Nanobody variants against a bacterial I42 family protease inhibitor

A surface built mostly from beta strands poses a mixed chemical problem. At this site on a protease inhibitor I42 family protein from Pseudomonadota, leucine, valine and proline lie among aspartate, lysine and arginine. A binder has to cover the nonpolar groups while finding partners for any charged or polar groups that it takes away from water.

The target sequence, which may be one domain of the protein, was: MLIVSVGVPFDVPLNSTPTTGYLWELPSSPVGVELLGSDFKQGPAAAMGDGGTQVFHLRANTSGSYKLNFQLKRRWESTPIETMEVEVKTRN

The starting nanobody (VHH) was: EVQLVESGGGLVQPGGSLRLSCAASGFAFDESSMSWVRQAPGKGLEWVATIFLSGSISDYVDSVKGRFTISRDNAKKSLYLQMNSLRAEDTAVYYCAKQAKYSGDFESRGQGTLVTVSS

Predicted structure:
Amino acid sequence: MLIVSVGVPFDVPLNSTPTTGYLWELPSSPVGVELLGSDFKQGPAAAMGDGGTQVFHLRANTSGSYKLNFQLKRRWESTPIETMEVEVKTRN
Amino acid sequence: EVQLVESGGGLVQPGGSLRLSCAASGFAFDESSMSWVRQAPGKGLEWVATIFLSGSISDYVDSVKGRFTISRDNAKKSLYLQMNSLRAEDTAVYYCAKQAKYSGDFESRGQGTLVTVSS
């Protein structure tokens, strides 16, 4: 669970499998949480199939408790191969 | 050990400009989102701006949008804040801060640099 401040950006880093087209997606952001964008940082290993890190940048615009449901999938597919729930709670 | 050293503060008249710098060491700077936070006399910490890993995305508190520009140089492990059109309410100690990877908090900050905006 992440504890965040309202209006202040936070990061969610997730490992991904880059060479097969599988990337983490946040299919819908909860009401009150804005997805600002994402970055990808490749791991240092040069071998094919080595992972990297997708870093999602978010901001809670209203106080509350939120669940971010990430899906690891190919963009054109509806069924993810993995899911990740990240719980976010605002502090005062 | 993480070290962050702010510089560039000073006394400036309203409408003036200052450029703050932050030298970073002891962590993978290019893998961290970096922020400026400030503390006005008698107040708590206020988040000012964040710049994300690659430097291509940034975000600002509403009160400074259009006046302040955050930037970074990953090769020099340096963070910057260009402050234009300064106002008396911008008077504060400004801190360079490393965002915590999984907590949404600021993991580390420097000693700060004082900016005084006074007529």

Every statement about binding here is a prediction drawn from a modelled interface, with structures and outcomes alike computed rather than measured. Numbering runs sequentially along each chain and follows no antibody scheme. Each candidate was made from the best design so far, called the baseline, and compared with it.

In the starting model, the binder's framework residue W47 rested on target V8 and P9, while its CDR2 loop covered target P9, L36, V55 and H57 and made polar contacts with target D39 and R59. CDR1 reached target D11 and K41, and CDR3 met target I3, V8, P9, P13 and R91.

Candidate 1 carried S54->T/G104->Y, and computed binding went down. In the baseline, binder S54 in CDR2 hydrogen-bonded to target D39, and G104 in CDR3 only grazed target I3, V4 and F10. The variant gave no reliable pose. Either the added methyl group or the new ring may have crowded the interface, but their effects could not be separated.

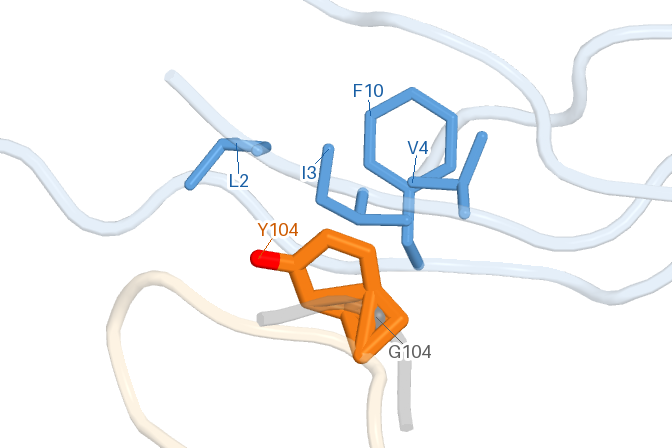
G104->Y is shown near target L2, I3, V4 and F10, with the old side chain in gray, the new one in orange and target residues in blue. Here and below, any dashes link polar atoms that lie close in one sampled model; a bond that most other predictions lack is treated as absent in the text.

Candidate 2, E31->A, left computed binding about the same. This CDR1 residue lay against target K41 as either glutamate or alanine. The glutamate had made a packing contact rather than a salt bridge, which may explain why its charge was dispensable. The baseline kept E31.

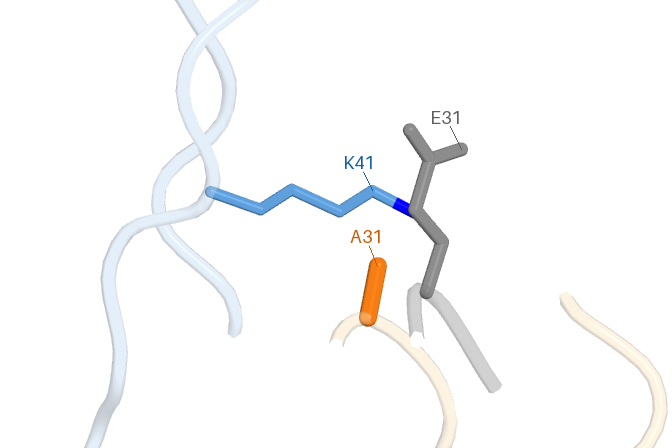
E31->A is shown beside target K41.

Candidate 3, L53->S, was disfavored by the calculation. The CDR2 leucine had rested on target V55, and the serine variant could not be placed with confidence. A short, polar side chain probably covers that valine less well.

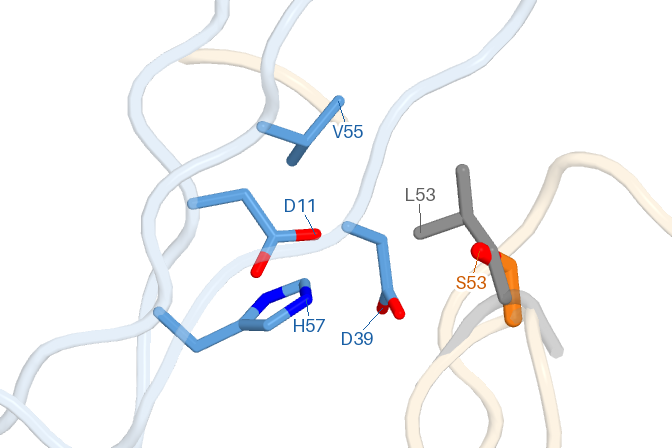
L53->S is shown with target D11, D39, V55 and H57.

With S33->R in candidate 4, computed binding went down sharply. Binder S33 in CDR1 had hydrogen-bonded to target D11, and no dependable pose emerged with arginine. Although arginine complements aspartate in charge, it was probably too long for a gap that serine already bridged.

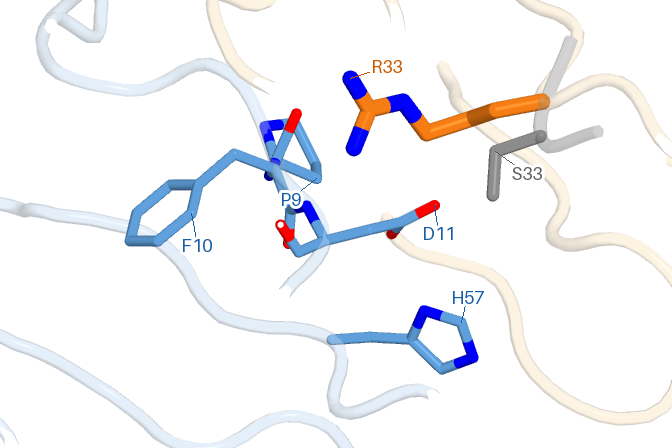
S33->R is shown with target P9, F10, D11 and H57.

Candidate 5 combined T50->F/S103->F and was strongly disfavored by the calculation. Binder T50 in CDR2 had brushed target P9, and S103 in CDR3 had shared a backbone hydrogen bond with target I3. The variant's pose was uncertain. There may have been too little room for one or both rings.

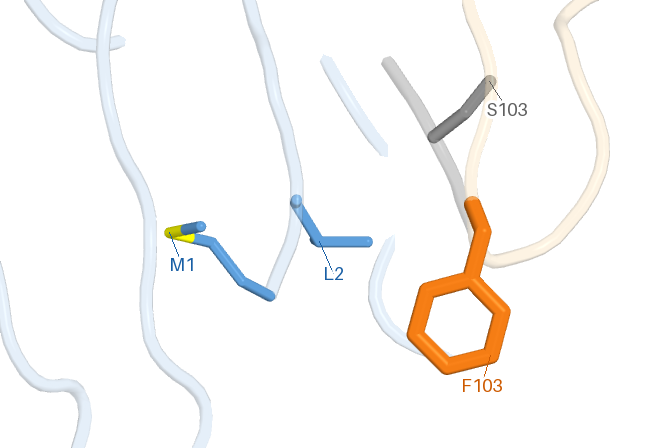
S103->F is shown near target M1 and L2, with the variant laid onto the baseline's pose.

In candidate 6, Q99->I lowered computed binding. The CDR3 glutamine had hydrogen-bonded to the backbone of target P9, which an isoleucine side chain cannot do. Losing the amide or adding a branch close to the backbone could have been responsible, though there was no trustworthy pose to check.

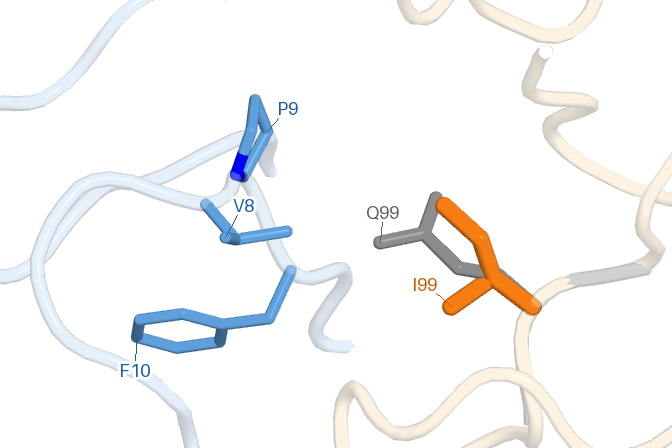
Q99->I is shown with target V8, P9 and F10.

Candidate 7 carried Y102->T/S103->G, and computed binding went up. In CDR3, Y102 had lain against target P13, whereas T102 touched both L2 and P13. The backbone hydrogen bond from binder position 103 moved from target I3 to the backbone of target D11, and binder F106 lost its packing against target V8. Glycine allows backbone angles that other residues resist, so the loop may have settled into a better fit. Both mutations entered the baseline.

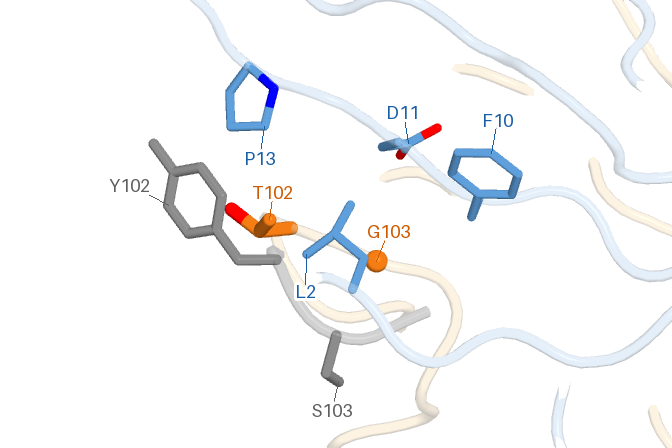
Y102->T/S103->G is shown with target L2, F10, D11 and P13.

Candidate 8, Q99->R/T102->Y, was disfavored by the calculation. Binder R99 kept the hydrogen bond to the backbone of target P9, but the restored tyrosine made no stable contact where threonine had touched target L2 and P13. That lost packing is a plausible cause, although the arginine's bulk and charge may also have counted.

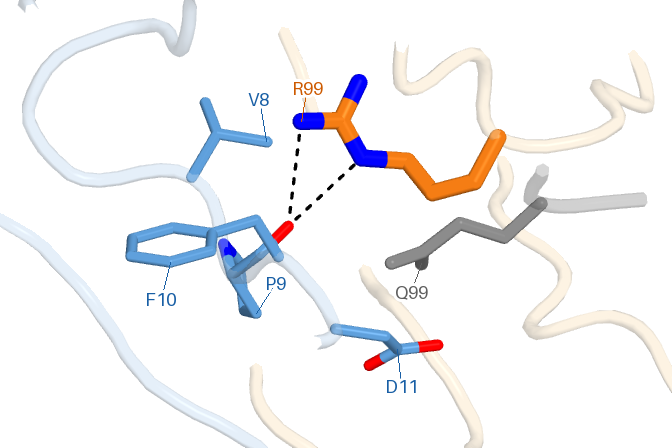
Q99->R is shown with target V8, P9, F10 and D11.

With F52->N in candidate 9, computed binding fell. The CDR2 phenylalanine had spanned target P9, L36 and H57. Asparagine kept only H57 of these and added a hydrogen bond to target D39, while binder T50 and I57 took up contacts with target P9 and L36, respectively. In CDR3, T102 lost target P13 and G103 lost its bond to target D11. The new contacts apparently could not replace a ring that covered the patch and perhaps held the binder in position.

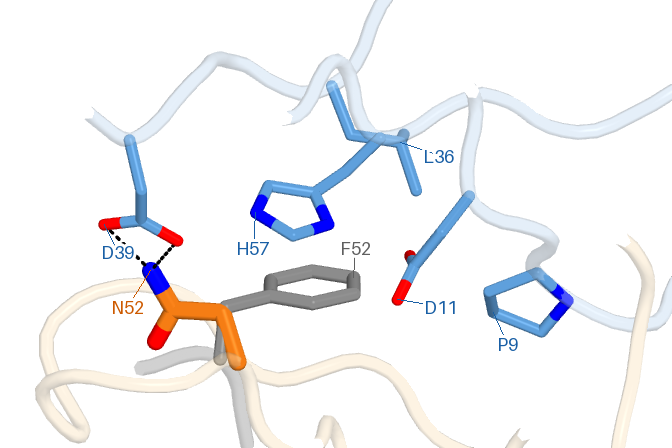
F52->N is shown with target P9, D11, L36, D39 and H57.

Candidate 10 introduced S33->N/G103->K, and computed binding dropped steeply. Both original binder residues had hydrogen-bonded to target D11, G103 through its backbone. No convincing pose was found for the variant. The result suggested little tolerance for larger residues around that aspartate, without showing which mutation mattered more.

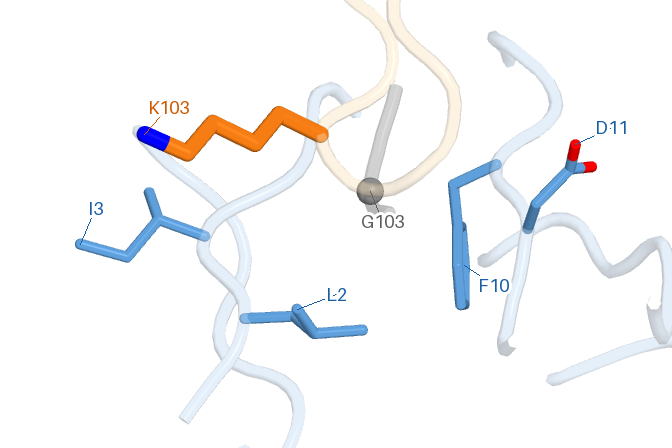
G103->K is shown with target L2, I3, F10 and D11.

For candidate 11, G103->D/F106->H, the calculation was strongly unfavorable. Binder G103 had bonded to the backbone of target D11, while F106, also in CDR3, only skimmed target V8. The new aspartate may have restricted the loop or repelled D11, but the pose was unreliable and the histidine could have contributed.

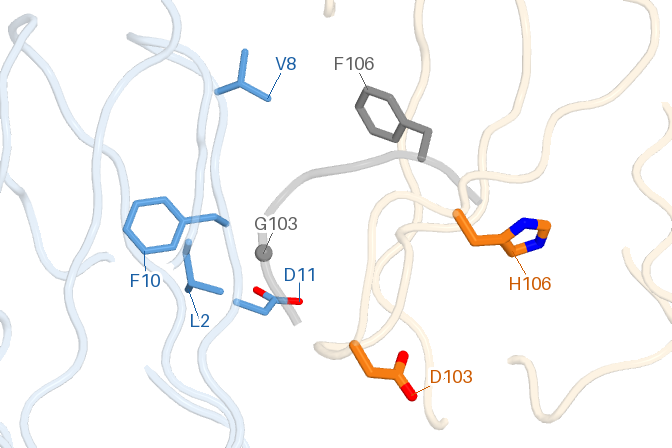
G103->D/F106->H is shown with target L2, V8, F10 and D11, with the variant laid onto the baseline's pose.

Candidate 12 carried S56->R/F106->Y, and computed binding went up sharply. Binder S56 in CDR2 had made no lasting contact, but arginine reached the backbone of target S38 with a hydrogen bond and formed a salt bridge with target D39. Binder Y106 skimmed target V8 as phenylalanine had, and binder Q99 lost its bond to target P9. The contacts point to the arginine, whose length and charge suit a distant carboxylate, although neither mutation was tested alone. Both were carried forward.

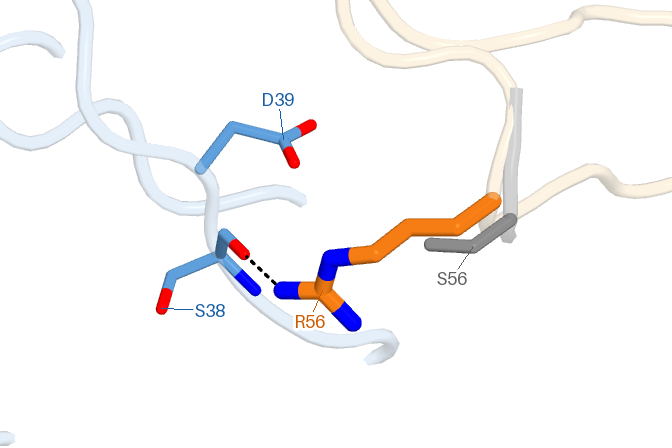
S56->R is shown with target S38 and D39.

In candidate 13, T102->Y/D105->G sent computed binding far down. This time tyrosine preserved the packing against target L2 and P13, but glycine removed the salt bridge between CDR3 residue D105 and target R91. A close approach of like charges, binder K101 and target K41, also disappeared. Any relief from that was outweighed, plausibly by the lost salt bridge or a looser loop.

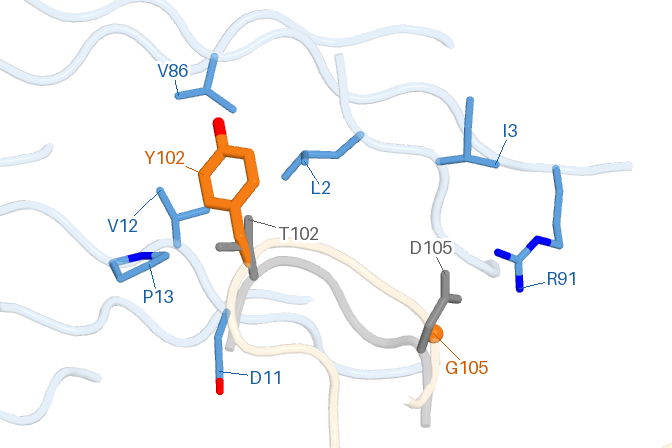
T102->Y/D105->G is shown with target residues including L2, D11, P13 and R91.

Candidate 14, Q99->I/T102->V, was heavily disfavored by the calculation. Binder Q99 had only light contact with target P9, F10 and D11 in this baseline, and isoleucine held no steady contact. Valine touched target L2 and P13 as threonine had. These small differences do not explain so large a drop, though both mutations removed polar groups from CDR3.

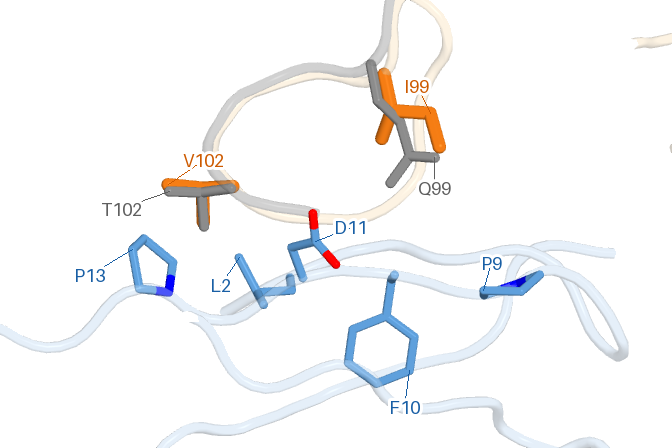
Q99->I/T102->V is shown with target L2, P9, F10, D11 and P13.

Candidate 15, S32->Y, was favored by the calculation. Neither residue at this CDR1 position made steady contact with the target. Elsewhere, binder D30 regained a salt bridge with target K41 that had been present at the start, and binder K101 no longer sat close to that lysine. The tyrosine may therefore have acted indirectly, by adjusting the loops. It joined the baseline.

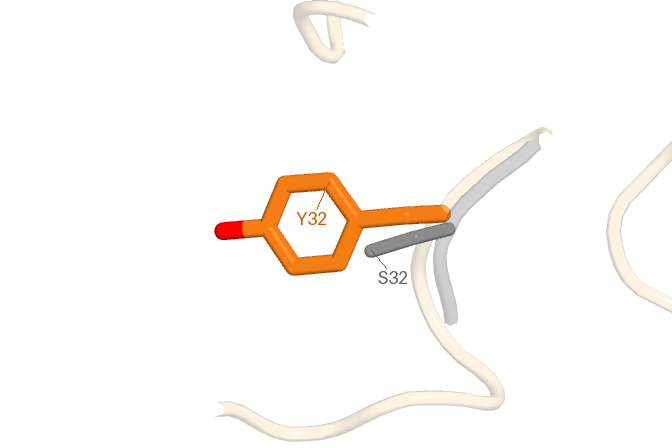
S32->Y is shown with no target residue close enough to be drawn.

With G103->S in candidate 16, computed binding went down steeply. The backbone bond to target D11 vanished, leaving serine just grazing target L2. Binder Q99 switched its hydrogen bond from target D11 to the backbone of P9, while binder T102 lost target L2 and binder D59 lost target L36. Such widespread change from one small side chain suggests that this loop arrangement depended on glycine.

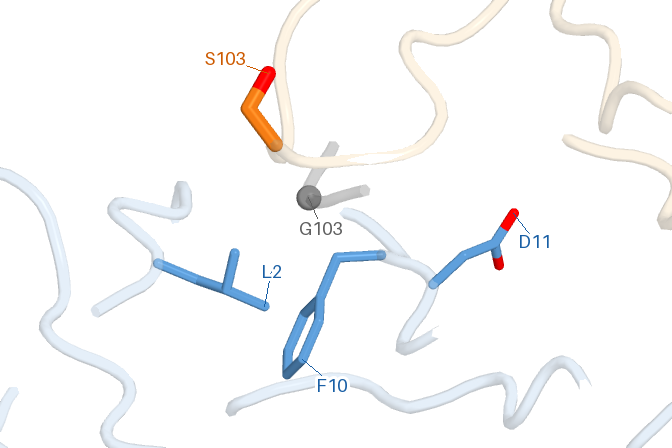
G103->S is shown with target L2, F10 and D11.

Candidate 17 carried D59->R, and computed binding went down. The binder's CDR2 aspartate had formed a salt bridge with target R59, which happens to share its number. The new arginine still lay against target P9 and L36 but placed a positive charge beside the target's own, and binder I57 lost contact with target G37. Exchanging attraction for repulsion is the likely explanation.

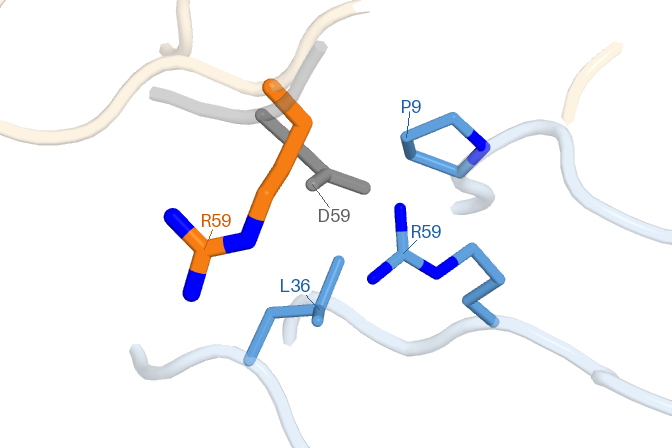
Binder D59->R is shown with target P9, L36 and R59.

The best design overall was candidate 15, which differed from the start by S32->Y/S56->R/Y102->T/S103->G/F106->Y. Its computed binding was far better than that of the start, and its interface was predicted with confidence.

Its sequence was: EVQLVESGGGLVQPGGSLRLSCAASGFAFDEYSMSWVRQAPGKGLEWVATIFLSGRISDYVDSVKGRFTISRDNAKKSLYLQMNSLRAEDTAVYYCAKQAKTGGDYESRGQGTLVTVSS

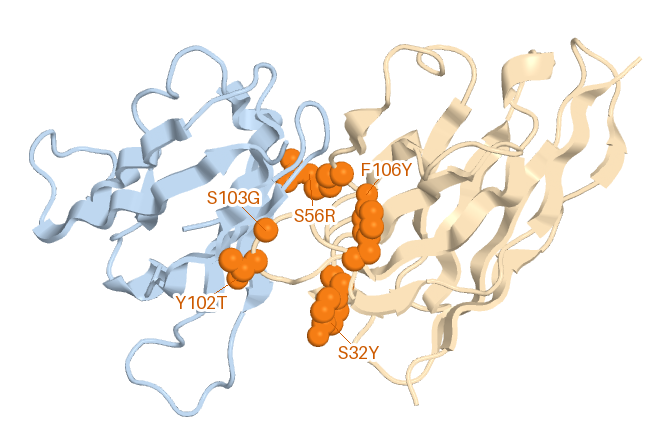
The whole final complex is shown with the target in pale blue, the binder in pale orange and the side chains that differ from the start as orange spheres.

Against this target, the predictions favor nonpolar cover combined with matched charges. On the binder, that means an aromatic F52 over target P9, L36 and H57, and a hydrophobic L53 on target V55, alongside W47, which was never varied, on target V8 and P9. Acidic binder residues at 30, 59 and 105 pair with target K41, R59 and R91, respectively. Near target D39, the predictions favor a small hydrogen-bonding S54 on the binder, and R56 as introduced together with Y106, although the arginine's contacts were not among those seen in the final model.

Around target D11, the predictions favor a small S33, a polar Q99 and especially G103 for backbone pairing, with binder T102 against target L2 and P13. Binder Y32 appears to help without touching the target, and binder position 31 tolerates alanine. The changes to avoid, according to the calculation, are larger residues at binder positions 33 and 103, small polar replacements at 52 and 53, isoleucine at 99, and a positive charge facing target R59.